Engineer: The target is a YCII-related domain-containing protein from Acidobacteriaceae, possibly one domain of it: MNRYMMLFRGTRALTESELEQRAIAIQNWVAMVRQKGINLDPRILDQMVGTYSEKDGAVASEAASKDPALAAVVSFEAADDKTAEAIAEAHPSLHYGVILELRRWQSPAV

The starting nanobody, numbered sequentially, is: EVQLVESGGGLVQAGGSLRLSCVASGITDGLEFMAWYRQPPGNERDWVATIIGDSTFYADSVKGRFTVSRDNAKNTLYLQMNSLEPEDTATYYCWDYWNKIWGQGTLVTVSS

Analyst: Every structure and outcome here is a computed prediction, untested by experiment.

Engineer: The first trial is G53F/Y97F/W98F. In the nanobody's CDR2, G53 grazes target M32. In CDR3, Y97 rests on target E89 and A90, and W98 on K36 and T83.

Analyst: It ranks lower, and the model cannot place it reliably. Added bulk at 53 or altered CDR3 rings could be responsible.

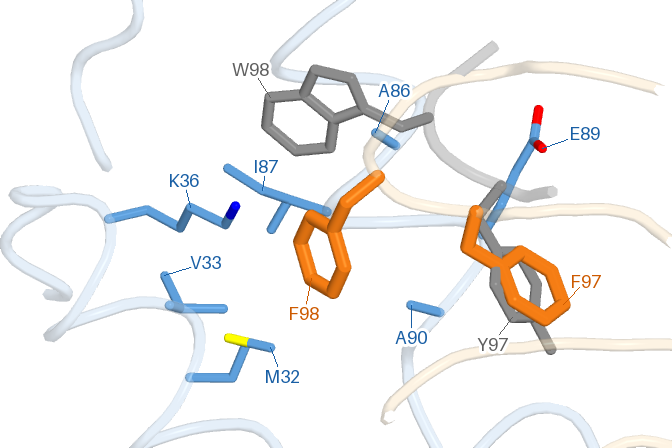
Y97F and W98F near target M32, K36, E89 and A90, with old side chains gray, new ones orange and target residues blue. In every panel, a dashed line is a polar contact in that particular model; the text follows the consensus of the predictions, so the two can differ.

Engineer: What about N99Q/K100F in CDR3? N99 brushes target K82, while K100 forms salt bridges with E85 and E89.

Analyst: It is far inferior by the score, with no dependable pose. Phenylalanine cannot pair with those glutamates, a plausible cost, though N99 changes too.

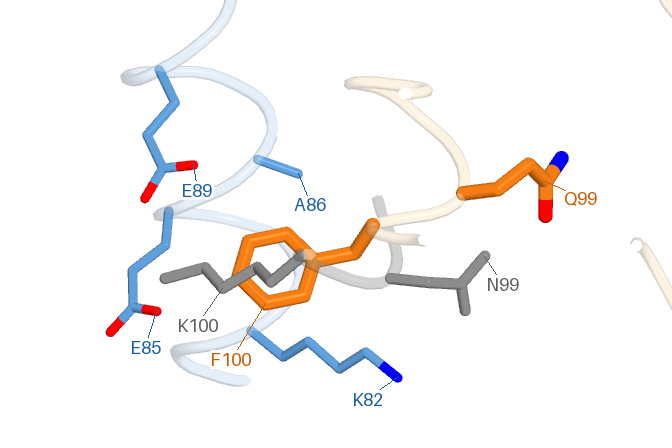
N99Q and K100F near target K82, E85 and E89.

Engineer: Next is G53N/F57W/Y97W. Besides the G53 and Y97 contacts, this involves CDR2's F57, which lies against target A25 and P92.

Analyst: It ranks much lower, and its placement is uncertain. All three side chains grow, so crowding is possible.

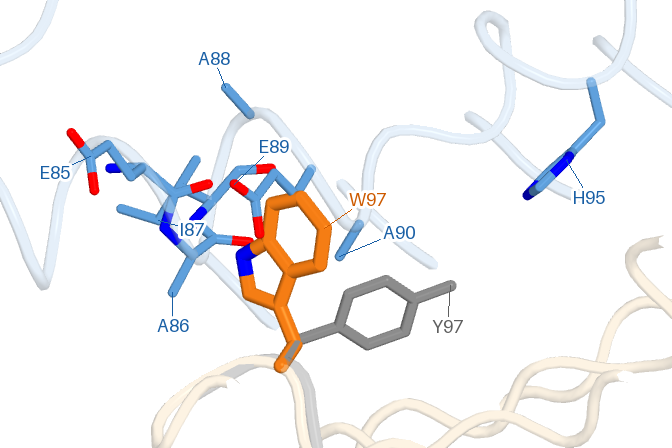
Y97W overlaid on the earlier pose, near target E89, A90 and H95.

Engineer: And Y97V alone, replacing the ring over target E89 and A90?

Analyst: That is expected to hurt, and no convincing pose emerges. Valine may offer too little contact in this design.

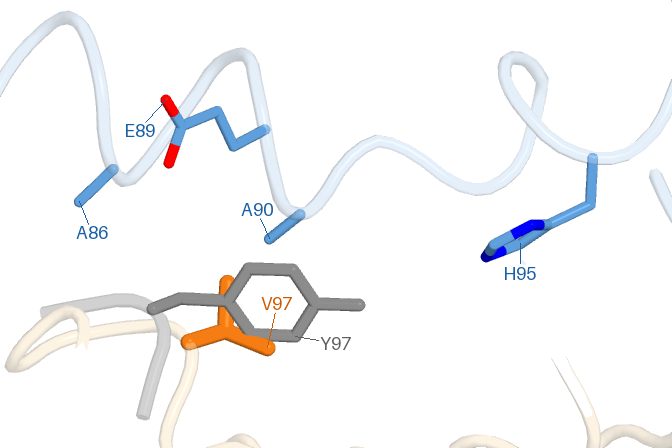
Y97V near target E89, A90 and H95.

Engineer: How does W98Y fare, where tryptophan meets target K36 and T83?

Analyst: It is predicted to be tolerated, without gain. Tyrosine lies against target K82, T83 and A86, perhaps trading one patch for an equivalent one. The starting design stays.

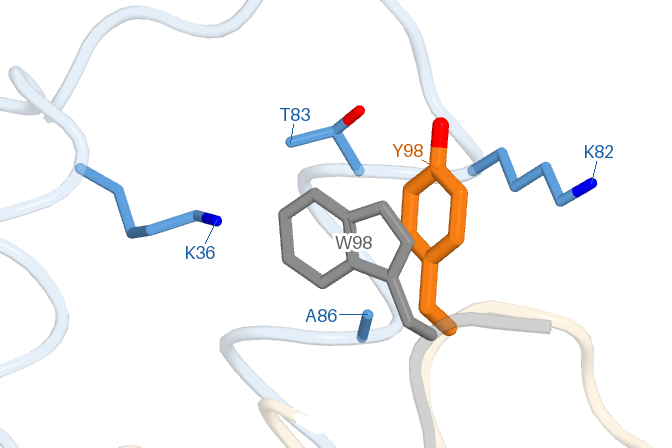
W98Y near target K36, K82, T83 and A86.

Engineer: Take I52N/S55I in CDR2. I52 nestles against target W29 and M32, and S55 against N28.

Analyst: The pair is far less likely to bind, by the model, and has no reliable pose. I suspect polar asparagine suits that greasy patch poorly, but neither change is isolated.

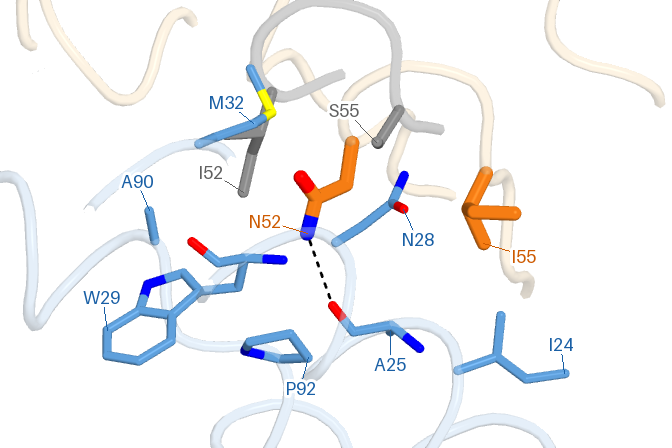
I52N and S55I near target N28, W29 and M32.

Engineer: What of I52V/D54V/W98E? I52 and W98 have their original contacts, and CDR2's D54 has no lasting target partner.

Analyst: It ranks about level and is not kept. V52 retains target M32 but loses W29, V54 has no steady contact, and E98 meets A86. Binder F33 also reaches target A86, while framework K63 loses its hydrogen bond to target Q21. Tryptophan at 98 appears dispensable.

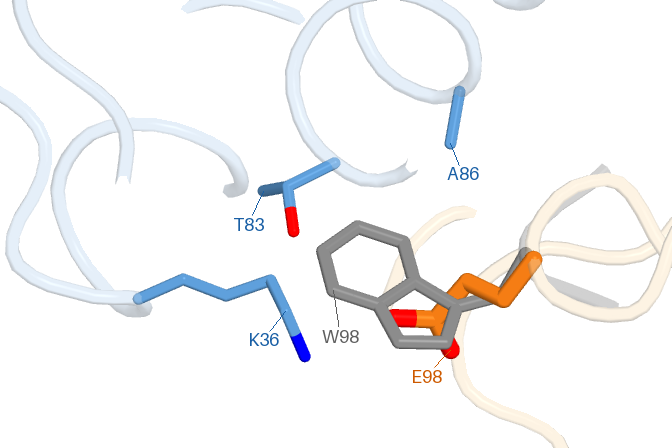
W98E near target K36, T83 and A86.

Engineer: Consider Y97R/K100H, replacing the ring on target E89 and A90 and the lysine bridging E85 and E89.

Analyst: It is predicted to be severely damaging, leaving the pose unresolved. Histidine is shorter than lysine and mostly uncharged, and arginine at 97 may be unable to compensate.

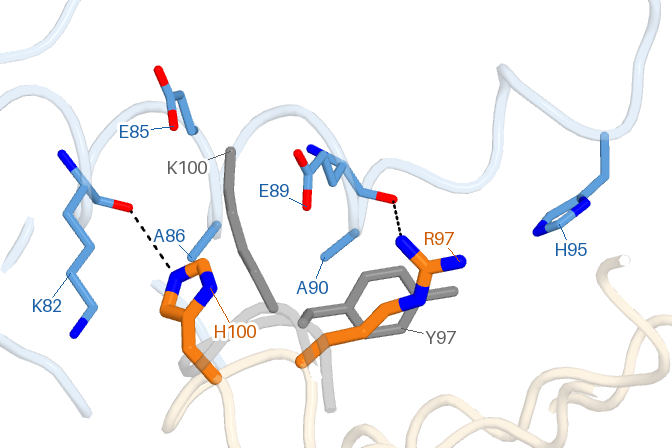
Y97R and K100H near target E85, E89 and A90.

Engineer: F57Y adds a hydroxyl to the ring on target A25 and P92. What happens?

Analyst: The rank hardly moves. Tyrosine keeps both contacts and adds target H95, apparently to little benefit, so F57 stays.

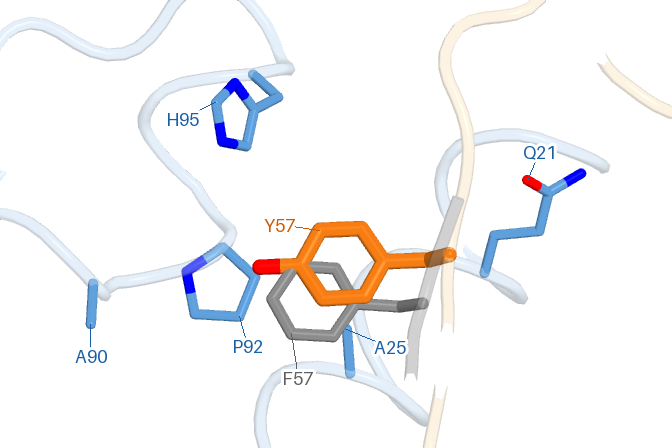
F57Y near target A25, P92 and H95.

Engineer: And S55K/K100Q? S55 touches target N28, and K100 pairs with E85 and E89.

Analyst: It ranks far lower, with no trustworthy placement. Neutral glutamine cannot form salt bridges, although the lysine at 55 may share the blame.

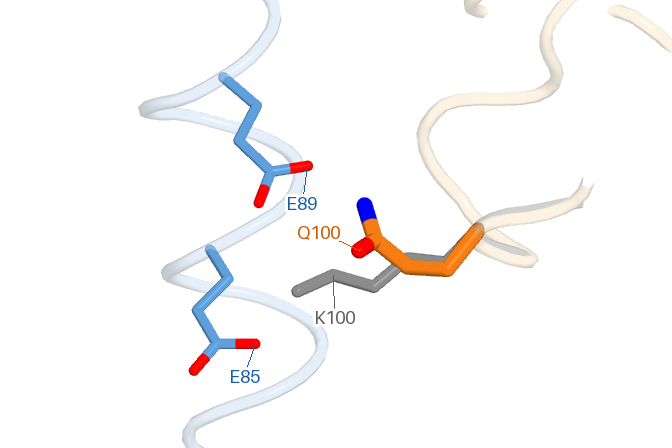
K100Q overlaid on the earlier pose, near target E85 and E89.

Engineer: What does S55N do to serine's contact with target N28?

Analyst: It is predicted to be neutral and is not carried forward. Asparagine still touches only N28, so it seems to add nothing.

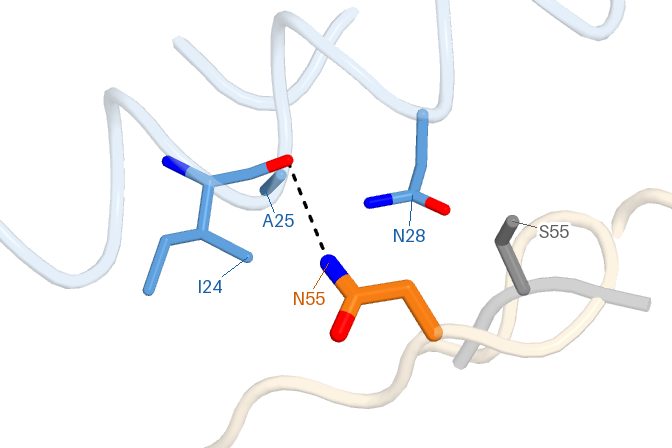
S55N near target I24, A25 and N28.

Engineer: Then S55F, at that same spot beside target N28?

Analyst: It ranks higher and becomes the best design so far. Phenylalanine spans target I24, A25 and N28, probably burying nonpolar helix surface that the small polar residues miss. Binder F57 now touches target Q21, Y58 makes a backbone hydrogen bond to Q21, and Y97 hydrogen-bonds to H95. Binder K63 loses its bond to target Q21, and W98 leaves T83.

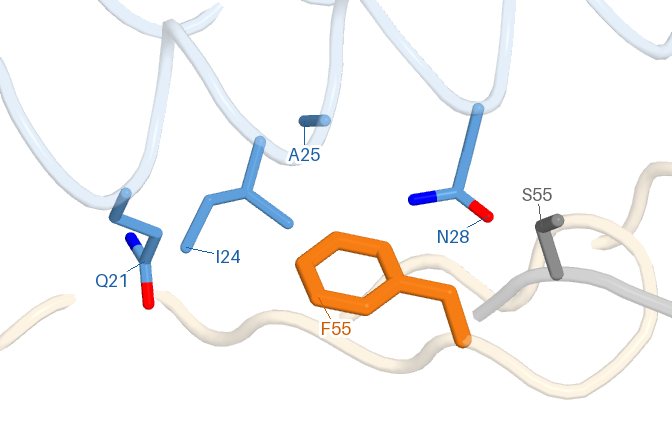
S55F near target Q21, I24, A25 and N28.

Engineer: From there, take F55L/K100L. F55 covers target I24, A25 and N28, and K100 still bridges E85 and E89.

Analyst: It is much inferior by the score, and the model settles on no pose. Losing the ring, the charge or both could explain it.

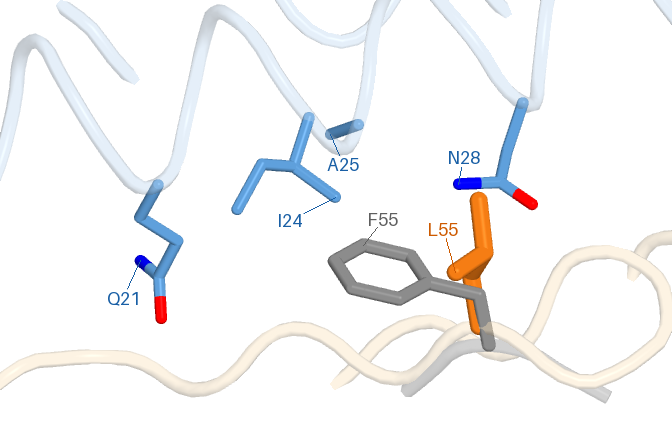
F55L overlaid on the earlier pose, near target I24, A25 and N28.

Engineer: What about Y97T? The tyrosine now rests on target E89 and A90 and hydrogen-bonds to H95.

Analyst: It is expected to help and is carried forward with S55F. Threonine touches only target A90, while binder F33 gains target K36 and I52 gains P92. A smaller residue may let its neighbors settle closer. However, similarly sized valine ranks lower in the starting design, and the contacts don't show whether threonine's hydroxyl or F55 makes the difference.

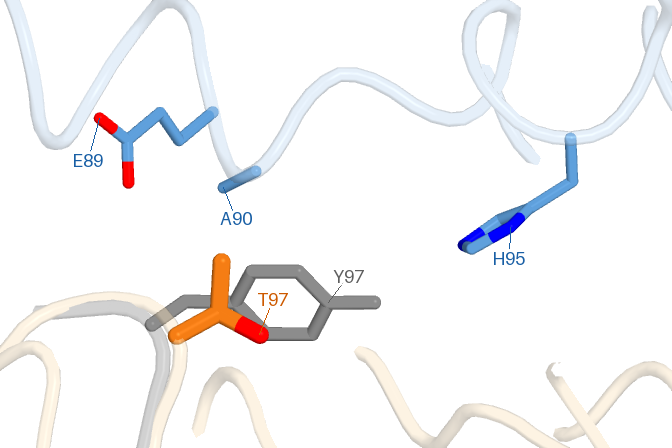
Y97T near target E89, A90 and H95.

Engineer: Next comes E32D/F57I. CDR1's E32 touches target M32, and F57 now contacts Q21, A25, P92, H95 and Y96.

Analyst: The pair is superior by the score, and both changes are kept. D32 holds target M32, while I57 touches just A25 and Y96. Binder F33 gains target V33, and I52 loses M32. These contacts don't readily explain the gain, and neither change can be credited alone.

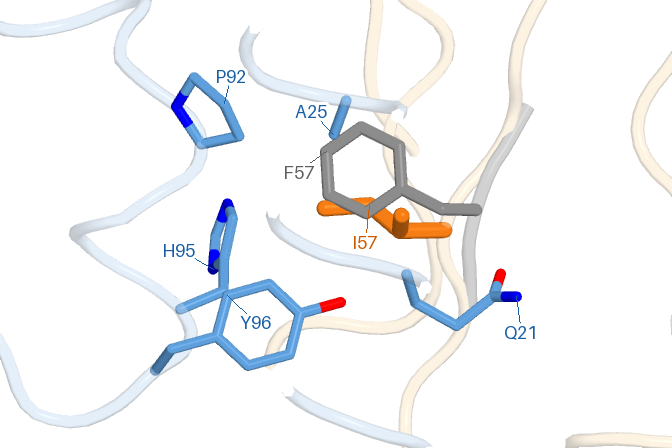
F57I near target A25, P92, H95 and Y96.

Engineer: And F33G/T97L/W98L? CDR1's F33 lies on target M32, V33, K36 and A90, T97 on A90, and W98 on K36, A86 and I87.

Analyst: This is more likely to bind, by the model, and becomes the best design so far. G33 only skims target M32, L97 keeps A90, and L98 meets M32 and K36. Binder I52 regains target M32 and K100 gains A86, while T50 loses a hydrogen bond to H95 and F55 leaves N28. Removing the ring at 33 may make room for the leucines, but the three changes are not separated.

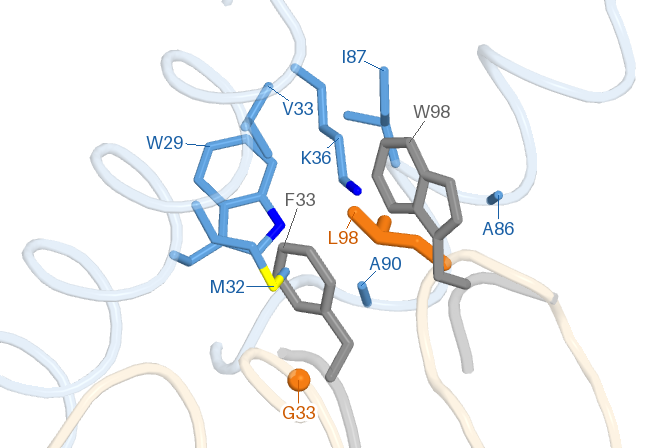
F33G and W98L near target M32, V33, K36 and A90.

Engineer: Which design is best overall?

Analyst: That one, carrying E32D/F33G/S55F/F57I/Y97L/W98L. It ranks far above the start, with a confidently predicted interface: EVQLVESGGGLVQAGGSLRLSCVASGITDGLDGMAWYRQPPGNERDWVATIIGDFTIYADSVKGRFTVSRDNAKNTLYLQMNSLEPEDTATYYCWDLLNKIWGQGTLVTVSS

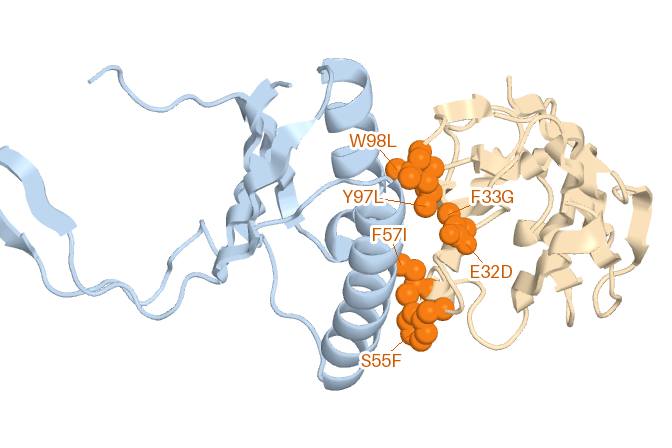
The final complex, target pale blue and binder pale orange, with side chains that differ from the start as orange spheres.

Engineer: So what does this target want from a binder?

Analyst: The predictions favor nonpolar cover for its helices, with complementary charges alongside. In CDR2, that means phenylalanine at 55 over target Q21, I24 and A25, a hydrophobic residue at 52 against W29, M32 and P92, and isoleucine at 57 on A25. Binder L97 and L98, accompanied by G33, cover target A90, M32 and K36, though 98 tolerates varied side chains. Framework W47 rests on target H95 and hydrogen-bonds to it.

For charge, the favored design pairs binder D29 with target K36 and binder K100 with target E89. Binder D60 remains near target E18, a possible repulsion no trial addresses.

The predictions argue against replacing K100, since every such variant ranks far lower, though each carries a second change. They also disfavor the combinations that enlarge G53, put asparagine at 52, or bring tryptophan or arginine to 97.